# Reshaping a nanobody against Dole_2298

The target, UPF0102 protein Dole_2298 from Desulfosudis oleivorans: MLNQRQQYGRQGEQAAERFLKKEGYTIVCRNYRTPVGEIDIIAKDKTTLAFVEVKARRTESYGSPRLSITKDKQRKITRAALWYLKDTGQAGARARFDVVIVQGRDNSVELIRNAFDANLAAS

The starting nanobody (VHH): QLQLVESGGGLVQAGGSMRLSCAASGFNVFSNMGWHRQAPGKQRELVAKILVTMASYDDSVKGRFTISRDNTKNTVYLQMNSLKVEDTAVYYCAAEELLSDDIEIYWGQGTQVTVSS

The two are predicted to dock like this:
Amino acid sequence: MLNQRQQYGRQGEQAAERFLKKEGYTIVCRNYRTPVGEIDIIAKDKTTLAFVEVKARRTESYGSPRLSITKDKQRKITRAALWYLKDTGQAGARARFDVVIVQGRDNSVELIRNAFDANLAAS
Amino acid sequence: QLQLVESGGGLVQAGGSMRLSCAASGFNVFSNMGWHRQAPGKQRELVAKILVTMASYDDSVKGRFTISRDNTKNTVYLQMNSLKVEDTAVYYCAAEELLSDDIEIYWGQGTQVTVSS
Repeated sequence: MLNQRQQYGRQGEQAAERFLKKEGYTIVCRNYRTPVGEIDIIAKDKTTLAFVEVKARRTESYGSPRLSITKDKQRKITRAALWYLKDTGQAGARARFDVVIVQGRDNSVELIRNAFDANLAAS
Repeated sequence: QLQLVESGGGLVQAGGSMRLSCAASGFNVFSNMGWHRQAPGKQRELVAKILVTMASYDDSVKGRFTISRDNTKNTVYLQMNSLKVEDTAVYYCAAEELLSDDIEIYWGQGTQVTVSS
């Protein structure tokens, strides 16, 4: 049985997936893990491959829903995306990084397309 | 053998255009490729980078510079438009293998770009 934190996280990812499908995305993969990083959702928005990070926020916890993804996290997501593209042989694929914010108990969803650029800086 | 060779630099008047090329021998299409520049007395700074098809740019060059990659020629380009005097620098091609345990950055010898007013 999942603990409360794991269960809450899974609910947020499920809400994000439902929202993305309604927005016309096709879900390719969930919870893509590699030795160099992980991606919550891989999806296609028409011809563009979207590498999606899902963030769950409690509405009552803070006044600002401001999303900040650290440079280290951006690098890990970027490396995992590269791993996926290399593993699937997609040398010419159009790709971007999206973020989905899932709010507290009502599961309202905000999608931020092109939330960050590929972050490839070493250290 | 891994090698990066830049070409296309020279003298250009402000407002002009120039295209730099980087021949990337021994690097595959999944290598992270980029352009850096170093002005006299300043530190080397990133100008543009491309991973597969995902390009990104320093704010000072957005809208004026375009990085692109021709996988059939194993060549990376930097198209520079609306050049300014402050774009004067030695431009270096760089390559990085992100998925190996031994992360090293490979550099070309550089090509001089001089923008005159």

The target site combines a helical face from Arg75 to Lys86, a loop and strand from Ala91 to Phe97, and a loop from Asp117 to Ala121. Numbering is sequential along each chain and follows no antibody scheme. Every structure and binding effect here is computed, not measured.

## 1. Phe30Tyr + Ser56Pro + Ile103Thr

The binder's Phe30, in CDR1, rests on target Leu82, Leu85, Lys86 and Ala91. Ser56, in CDR2, meets target Asp117, and Ile103, in CDR3, grazes target Arg75, Arg79 and Ala122. Does this mutant bind more tightly or more loosely than the parent sequence?

Prediction: Far more loosely, so the parent stays. No reliable complex emerges. Proline may distort the CDR2 backbone, but the three effects cannot be separated.

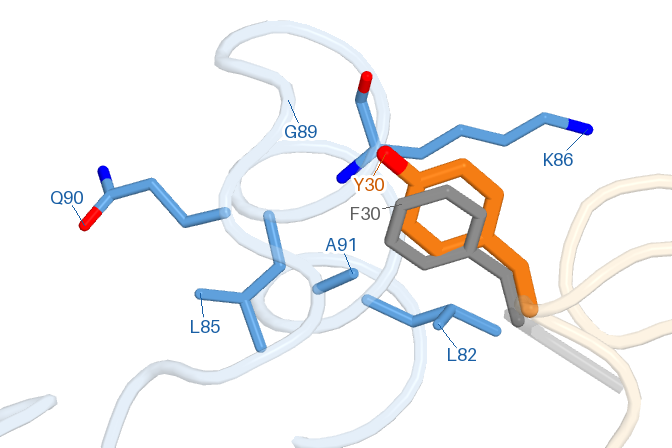
Phe30Tyr overlaid on the parent pose, old side chain gray and new orange, with target Leu82, Leu85, Lys86 and Ala91 in blue. Each close-up shows one of several predicted models, with close polar atoms joined by dashes; the text follows the consensus of the predictions, so the two can differ.

## 2. Phe30Val + Asn32Ser

Phe30 covers the target helix, while its CDR1 neighbour Asn32 touches target Leu120. Which direction does binding move?

Prediction: Steeply downward, and the parent stays. The mutant has no dependable placement. Valine may be too short to replace the ring, though Asn32Ser could also contribute.

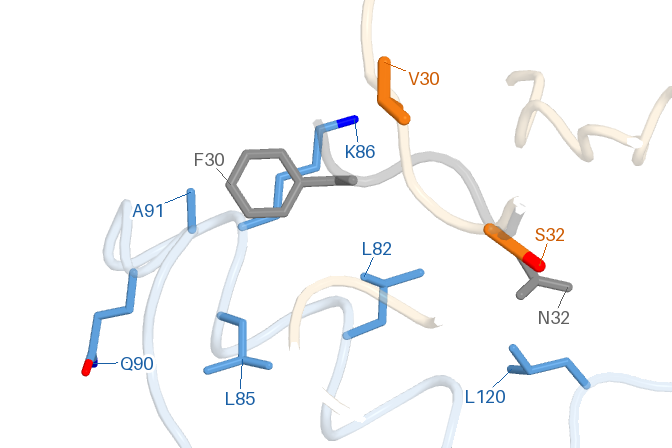
Phe30Val + Asn32Ser overlaid on the parent pose, near target Leu82, Leu85, Lys86 and Leu120.

## 3. Phe30Ala + Met54Tyr + Leu99Asp

Besides Phe30, this changes CDR2's Met54, which lies on target Ala95 and Phe97, and CDR3's Leu99, on target Leu82, Trp83 and Lys86. What is your verdict?

Prediction: Strongly unfavourable, and nothing is kept. The binding geometry is uncertain. Stripping two hydrophobic side chains from the target helix is a plausible cause.

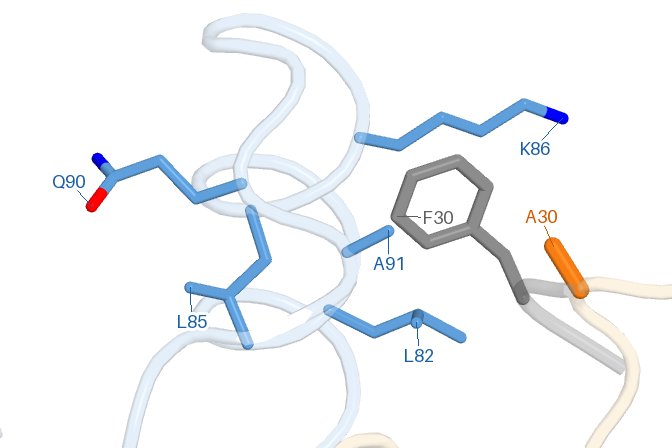
Phe30Ala overlaid on the parent pose, near target Leu82, Leu85, Lys86 and Ala91.

## 4. Leu98Met + Ile103Gly

In CDR3, Leu98 touches target Leu82 and Leu120, and its backbone hydrogen-bonds to target Arg79. The binder's Ile103 only skims the surface. Is binding tighter or looser?

Prediction: Far tighter, and this becomes the parent sequence. Met98 keeps the Arg79 bond and Leu82 contact, while Gly103 makes no lasting contact. Binder positions 32, 51 and 98 all lose target Leu120, so the contacts do not explain the gain. Flexible methionine or glycine may let CDR3 settle more comfortably.

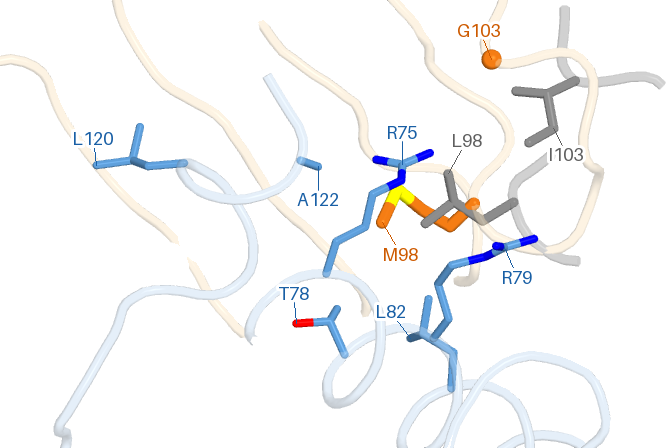
Leu98Met + Ile103Gly with target Arg75, Arg79, Leu82 and Leu120.

## 5. Met54Ser

The binder's Met54 lies against Ala95 and Phe97 of the target strand. Which way does binding go?

Prediction: Sharply downward, so Met54 stays. No convincing complex forms in the model. This lone substitution shows that the position matters, probably because small, polar serine cannot cover a hydrophobic patch.

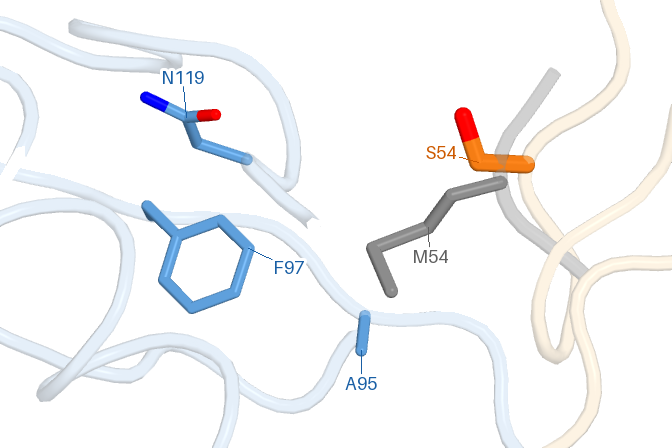
Met54Ser with target Ala95, Phe97 and Asn119.

## 6. Phe30Tyr + Asn32Leu + Ala55Ile

In the parent, Phe30 touches target Leu85, Lys86 and Ala91, Asn32 hydrogen-bonds to the backbone of target Asn119, and Ala55 has no stable partner. How would you judge this mutant?

Prediction: Favourable; binding rises, and all three substitutions carry forward. Tyr30 retains Lys86 and Ala91, Leu32 spreads over target Ala118, Asn119 and Leu120, and Ile55 remains unengaged. The binder's Lys49 and Glu96 gain hydrogen bonds to the target backbone at Ala118 and Ala121, respectively. Leucine may seat this loop better, although its effect is not isolated.

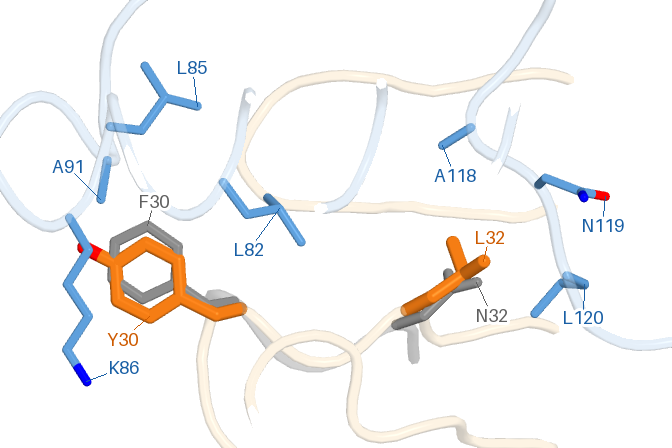
Phe30Tyr + Asn32Leu with target Lys86, Ala91, Ala118, Asn119 and Leu120.

## 7. Lys49Met + Thr53Tyr + Glu96Asp

The binder's Lys49, Thr53 and Glu96 hydrogen-bond to the target backbone at Ala118, Ala93 and Ala121, respectively. Glu96 also forms a salt bridge with target Arg75. Does the grip tighten or loosen?

Prediction: It loosens greatly, and the parent stays. Met49 touches target Leu120, Tyr53 touches target Gly92, and Asp96 keeps the salt bridge. All three backbone bonds disappear, which likely accounts for the loss.

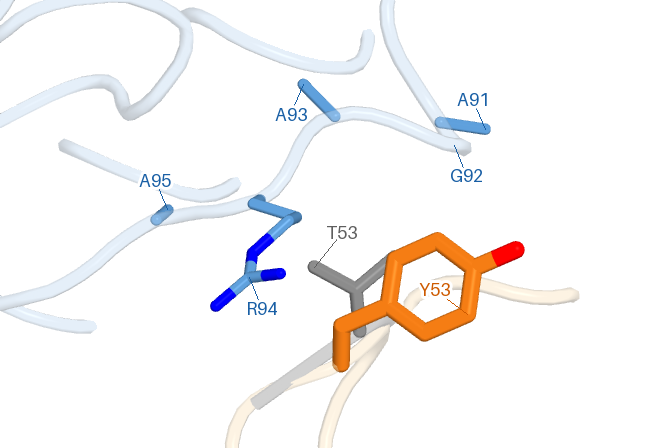
Thr53Tyr with the target stretch from Ala91 to Ala95.

## 8. Val29Phe + Glu96Leu

CDR1's Val29 touches target Ala91, while CDR3's Glu96 holds target Arg75 and Ala121. Where does binding move?

Prediction: Far downward, and neither substitution is kept. No trustworthy pose appears. Leucine cannot make glutamate's polar interactions, and phenylalanine may crowd the target loop.

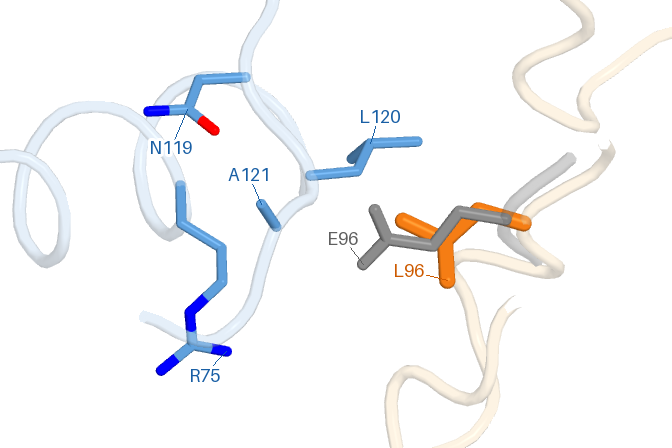
Glu96Leu with target Arg75, Asn119, Leu120 and Ala121.

## 9. Tyr30Glu + Lys49Ser + Ile105Ala

On the binder, Tyr30 leans on target Lys86 and Ala91, Lys49 bonds to target Ala118, and CDR3's Ile105 covers target Ala121 and Ala122. What verdict would you give?

Prediction: Very unfavourable, so the parent stands. The mutant cannot be placed reliably. Glutamate might pair with Lys86, but losing a ring and shortening two other side chains probably costs more.

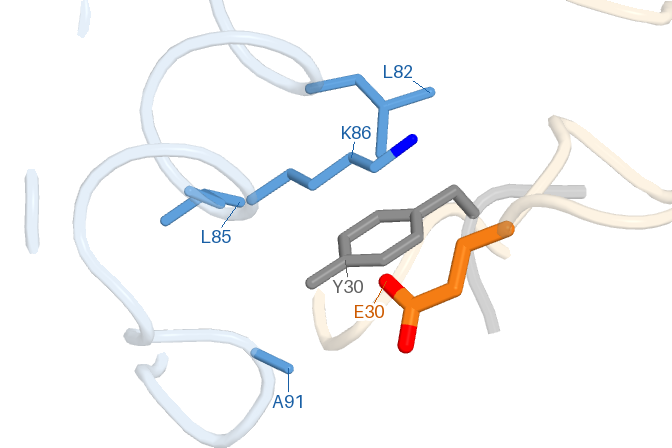
Tyr30Glu with target Leu82, Leu85, Lys86 and Ala91.

## 10. Leu51Met + Met54Tyr + Glu96Val

The binder's Leu51 touches target Leu82 and Ala118, Met54 covers the target strand, and Glu96 pairs with target Arg75. Would you expect tighter or looser binding?

Prediction: Much looser, and the parent stays. The contacts are unresolved. Valine cannot form the salt bridge, and rigid tyrosine may fit poorly where methionine bends.

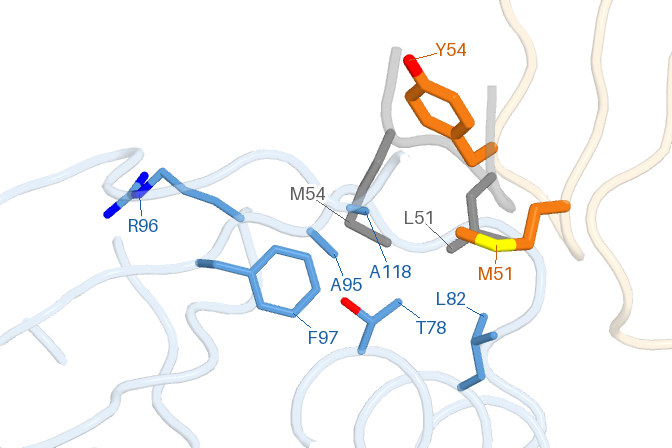
Leu51Met + Met54Tyr with target Leu82, Ala95, Phe97 and Ala118.

## 11. Tyr30Phe + Thr53Ser + Ser56Thr

The binder's Tyr30 meets target Lys86 and Ala91, Thr53 fits against target Gly92 and Ala93, and Ser56 brushes target Asp117. Does binding go up or down?

Prediction: Down, so the parent remains. Phe30 adds target Leu85, and Thr56 hydrogen-bonds to Asp117. Ser53 bonds to the target backbone at Ala93 and Ala95 but loses threonine's packing. The missing methyl there, or the missing hydroxyl at position 30, may outweigh the gains.

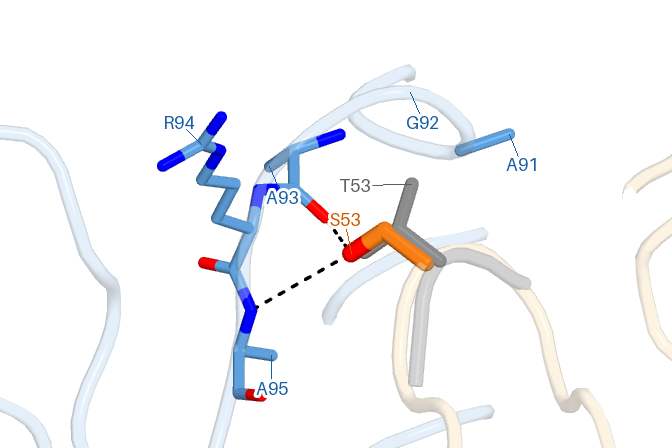
Thr53Ser with target Gly92, Ala93 and Ala95.

## 12. Lys49Ser + Leu51Phe + Ile105Val

The binder's Lys49 bonds to target Ala118, Leu51 meets target Leu82 and Ala118, and Ile105 rests on target Ala121 and Ala122. What is the verdict here?

Prediction: Highly unfavourable, and the mutant is dropped. Ser49 trades the hydrogen bond for contact with target Leu120, Phe51 touches Leu82 and Leu120, and Val105 keeps only Ala122. The nanobody shifts, and its Glu96 leaves target Arg75 and Ala121 for Arg79. A bulkier ring or the lost lysine anchor could drive that movement.

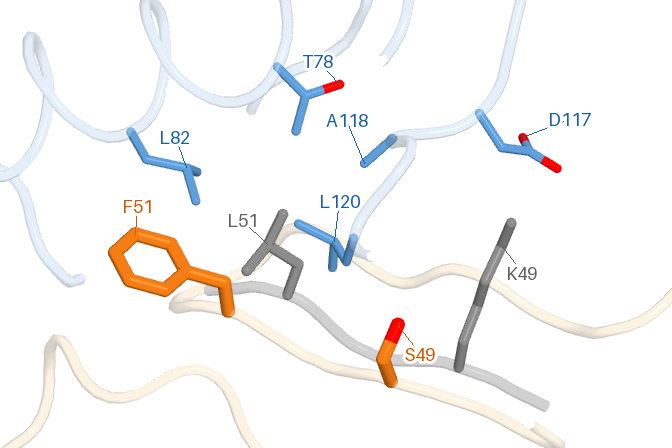
Lys49Ser + Leu51Phe with target Leu82, Ala118 and Leu120.

## 13. Tyr30Gln + Glu96Trp + Met98His

All three binder positions face the target helix: Tyr30 at Lys86, Glu96 at Arg75, and Met98 at Thr78, Arg79 and Leu82. Which direction does binding take?

Prediction: Steeply downward, leaving the parent in place. No clear pose results. Removing the acid while making two packing residues more polar probably undermines the hold on the helix.

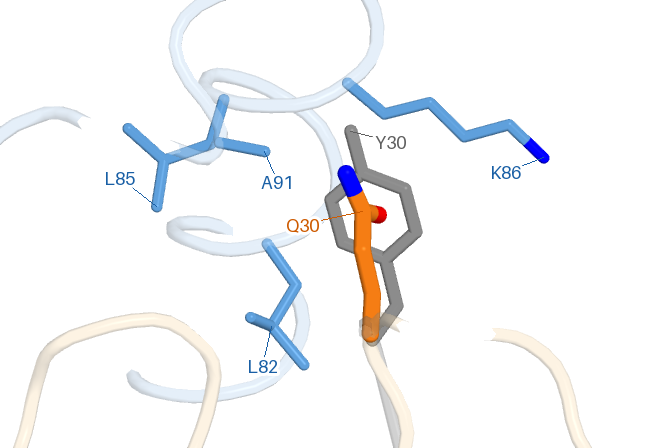
Tyr30Gln overlaid on the parent pose, near target Leu82, Leu85, Lys86 and Ala91.

## 14. Val52Gly + Met98Ile

CDR2's Val52 touches target Leu85, and CDR3's Met98 lies on target Thr78 and Leu82. How do you rate this pair?

Prediction: Strongly unfavourable, and neither is retained. The complex is poorly defined. Glycine removes a hydrophobic side chain, and isoleucine's branch near the backbone may fit badly.

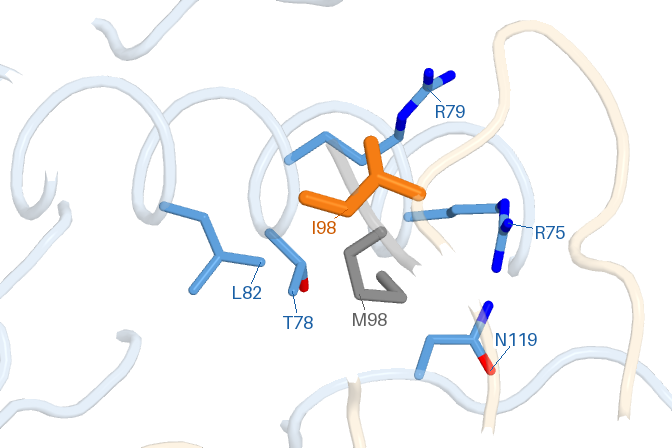
Met98Ile overlaid on the parent pose, near target Thr78, Arg79 and Leu82.

## 15. Asn28Ser + Ser56Thr + Ile105Val

The binder's Asn28 has no persistent contact, Ser56 grazes target Asp117, and Ile105 covers target Ala121 and Ala122. Does the mutant hold more tightly or more loosely?

Prediction: More tightly, and it becomes the parent sequence. Ser28 stays unengaged, Thr56 packs against Asp117 and hydrogen-bonds to it, and Val105 sits on target Leu120 and Ala121. The binder's Lys49 adds a bond to target Asn119. A better fit along this loop seems likely. Thr56 and Val105 each appear in an earlier losing mutant, where accompanying substitutions may be to blame.

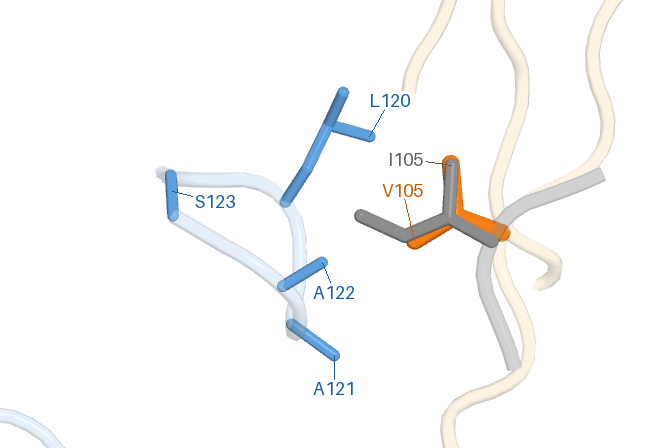
Ile105Val with target Leu120, Ala121, Ala122 and Ser123.

## 16. Val52Leu

The binder's Val52 now only just reaches target Leu82, Leu85 and Ala91. Which way does binding move?

Prediction: Upward, and the substitution is kept. Leu52 settles against Leu82 and Ala91. Its extra carbon probably fills a hydrophobic gap between the target's helix and loop.

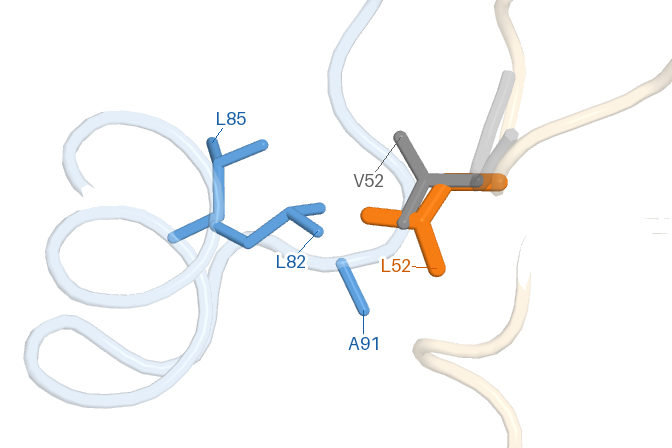
Val52Leu with target Leu82, Leu85 and Ala91.

## What the target wants

The best design overall: QLQLVESGGGLVQAGGSMRLSCAASGFSVYSLMGWHRQAPGKQRELVAKILLTMITYDDSVKGRFTISRDNTKNTVYLQMNSLKVEDTAVYYCAAEEMLSDDGEVYWGQGTQVTVSS

It carries Asn28Ser + Phe30Tyr + Asn32Leu + Val52Leu + Ala55Ile + Ser56Thr + Leu98Met + Ile103Gly + Ile105Val. Its interface is modelled with confidence, and its predicted binding is far better than at the start.

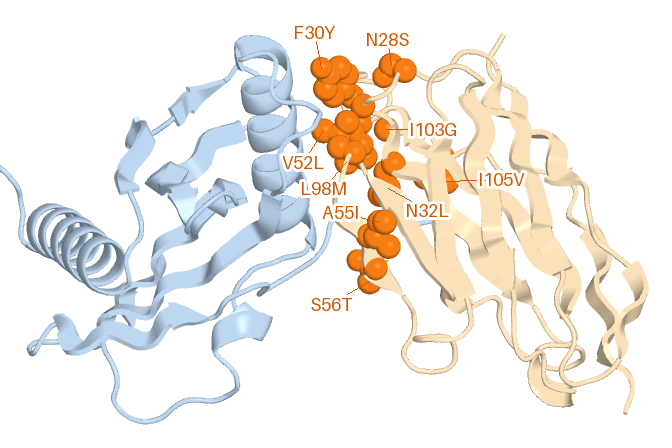
The whole final complex, target pale blue and binder pale orange, with substituted side chains as orange spheres.

The predictions favour hydrophobic cover from binder Leu51, Leu52, Met98 and Leu99 around target Leu82, and from Met54 over target Ala95 and Phe97. They also favour an aromatic ring at binder position 30, with Leu32 and Val105 along the loop around target Leu120. Only positions 52 and 54 are tested alone, so the other preferences are less certain.

The favoured polar anchors, binder first, are Lys49 to Ala118 and Asn119, Thr53 to Ala93, Thr56 to Asp117, Glu96 to Arg75 and Ala121, and Asp101 to Arg79. The predictions argue against serine at binder position 54, and against combinations that remove the ring at 30, put a ring at 51, or give up the bonds that Lys49 and Glu96 make to the target backbone.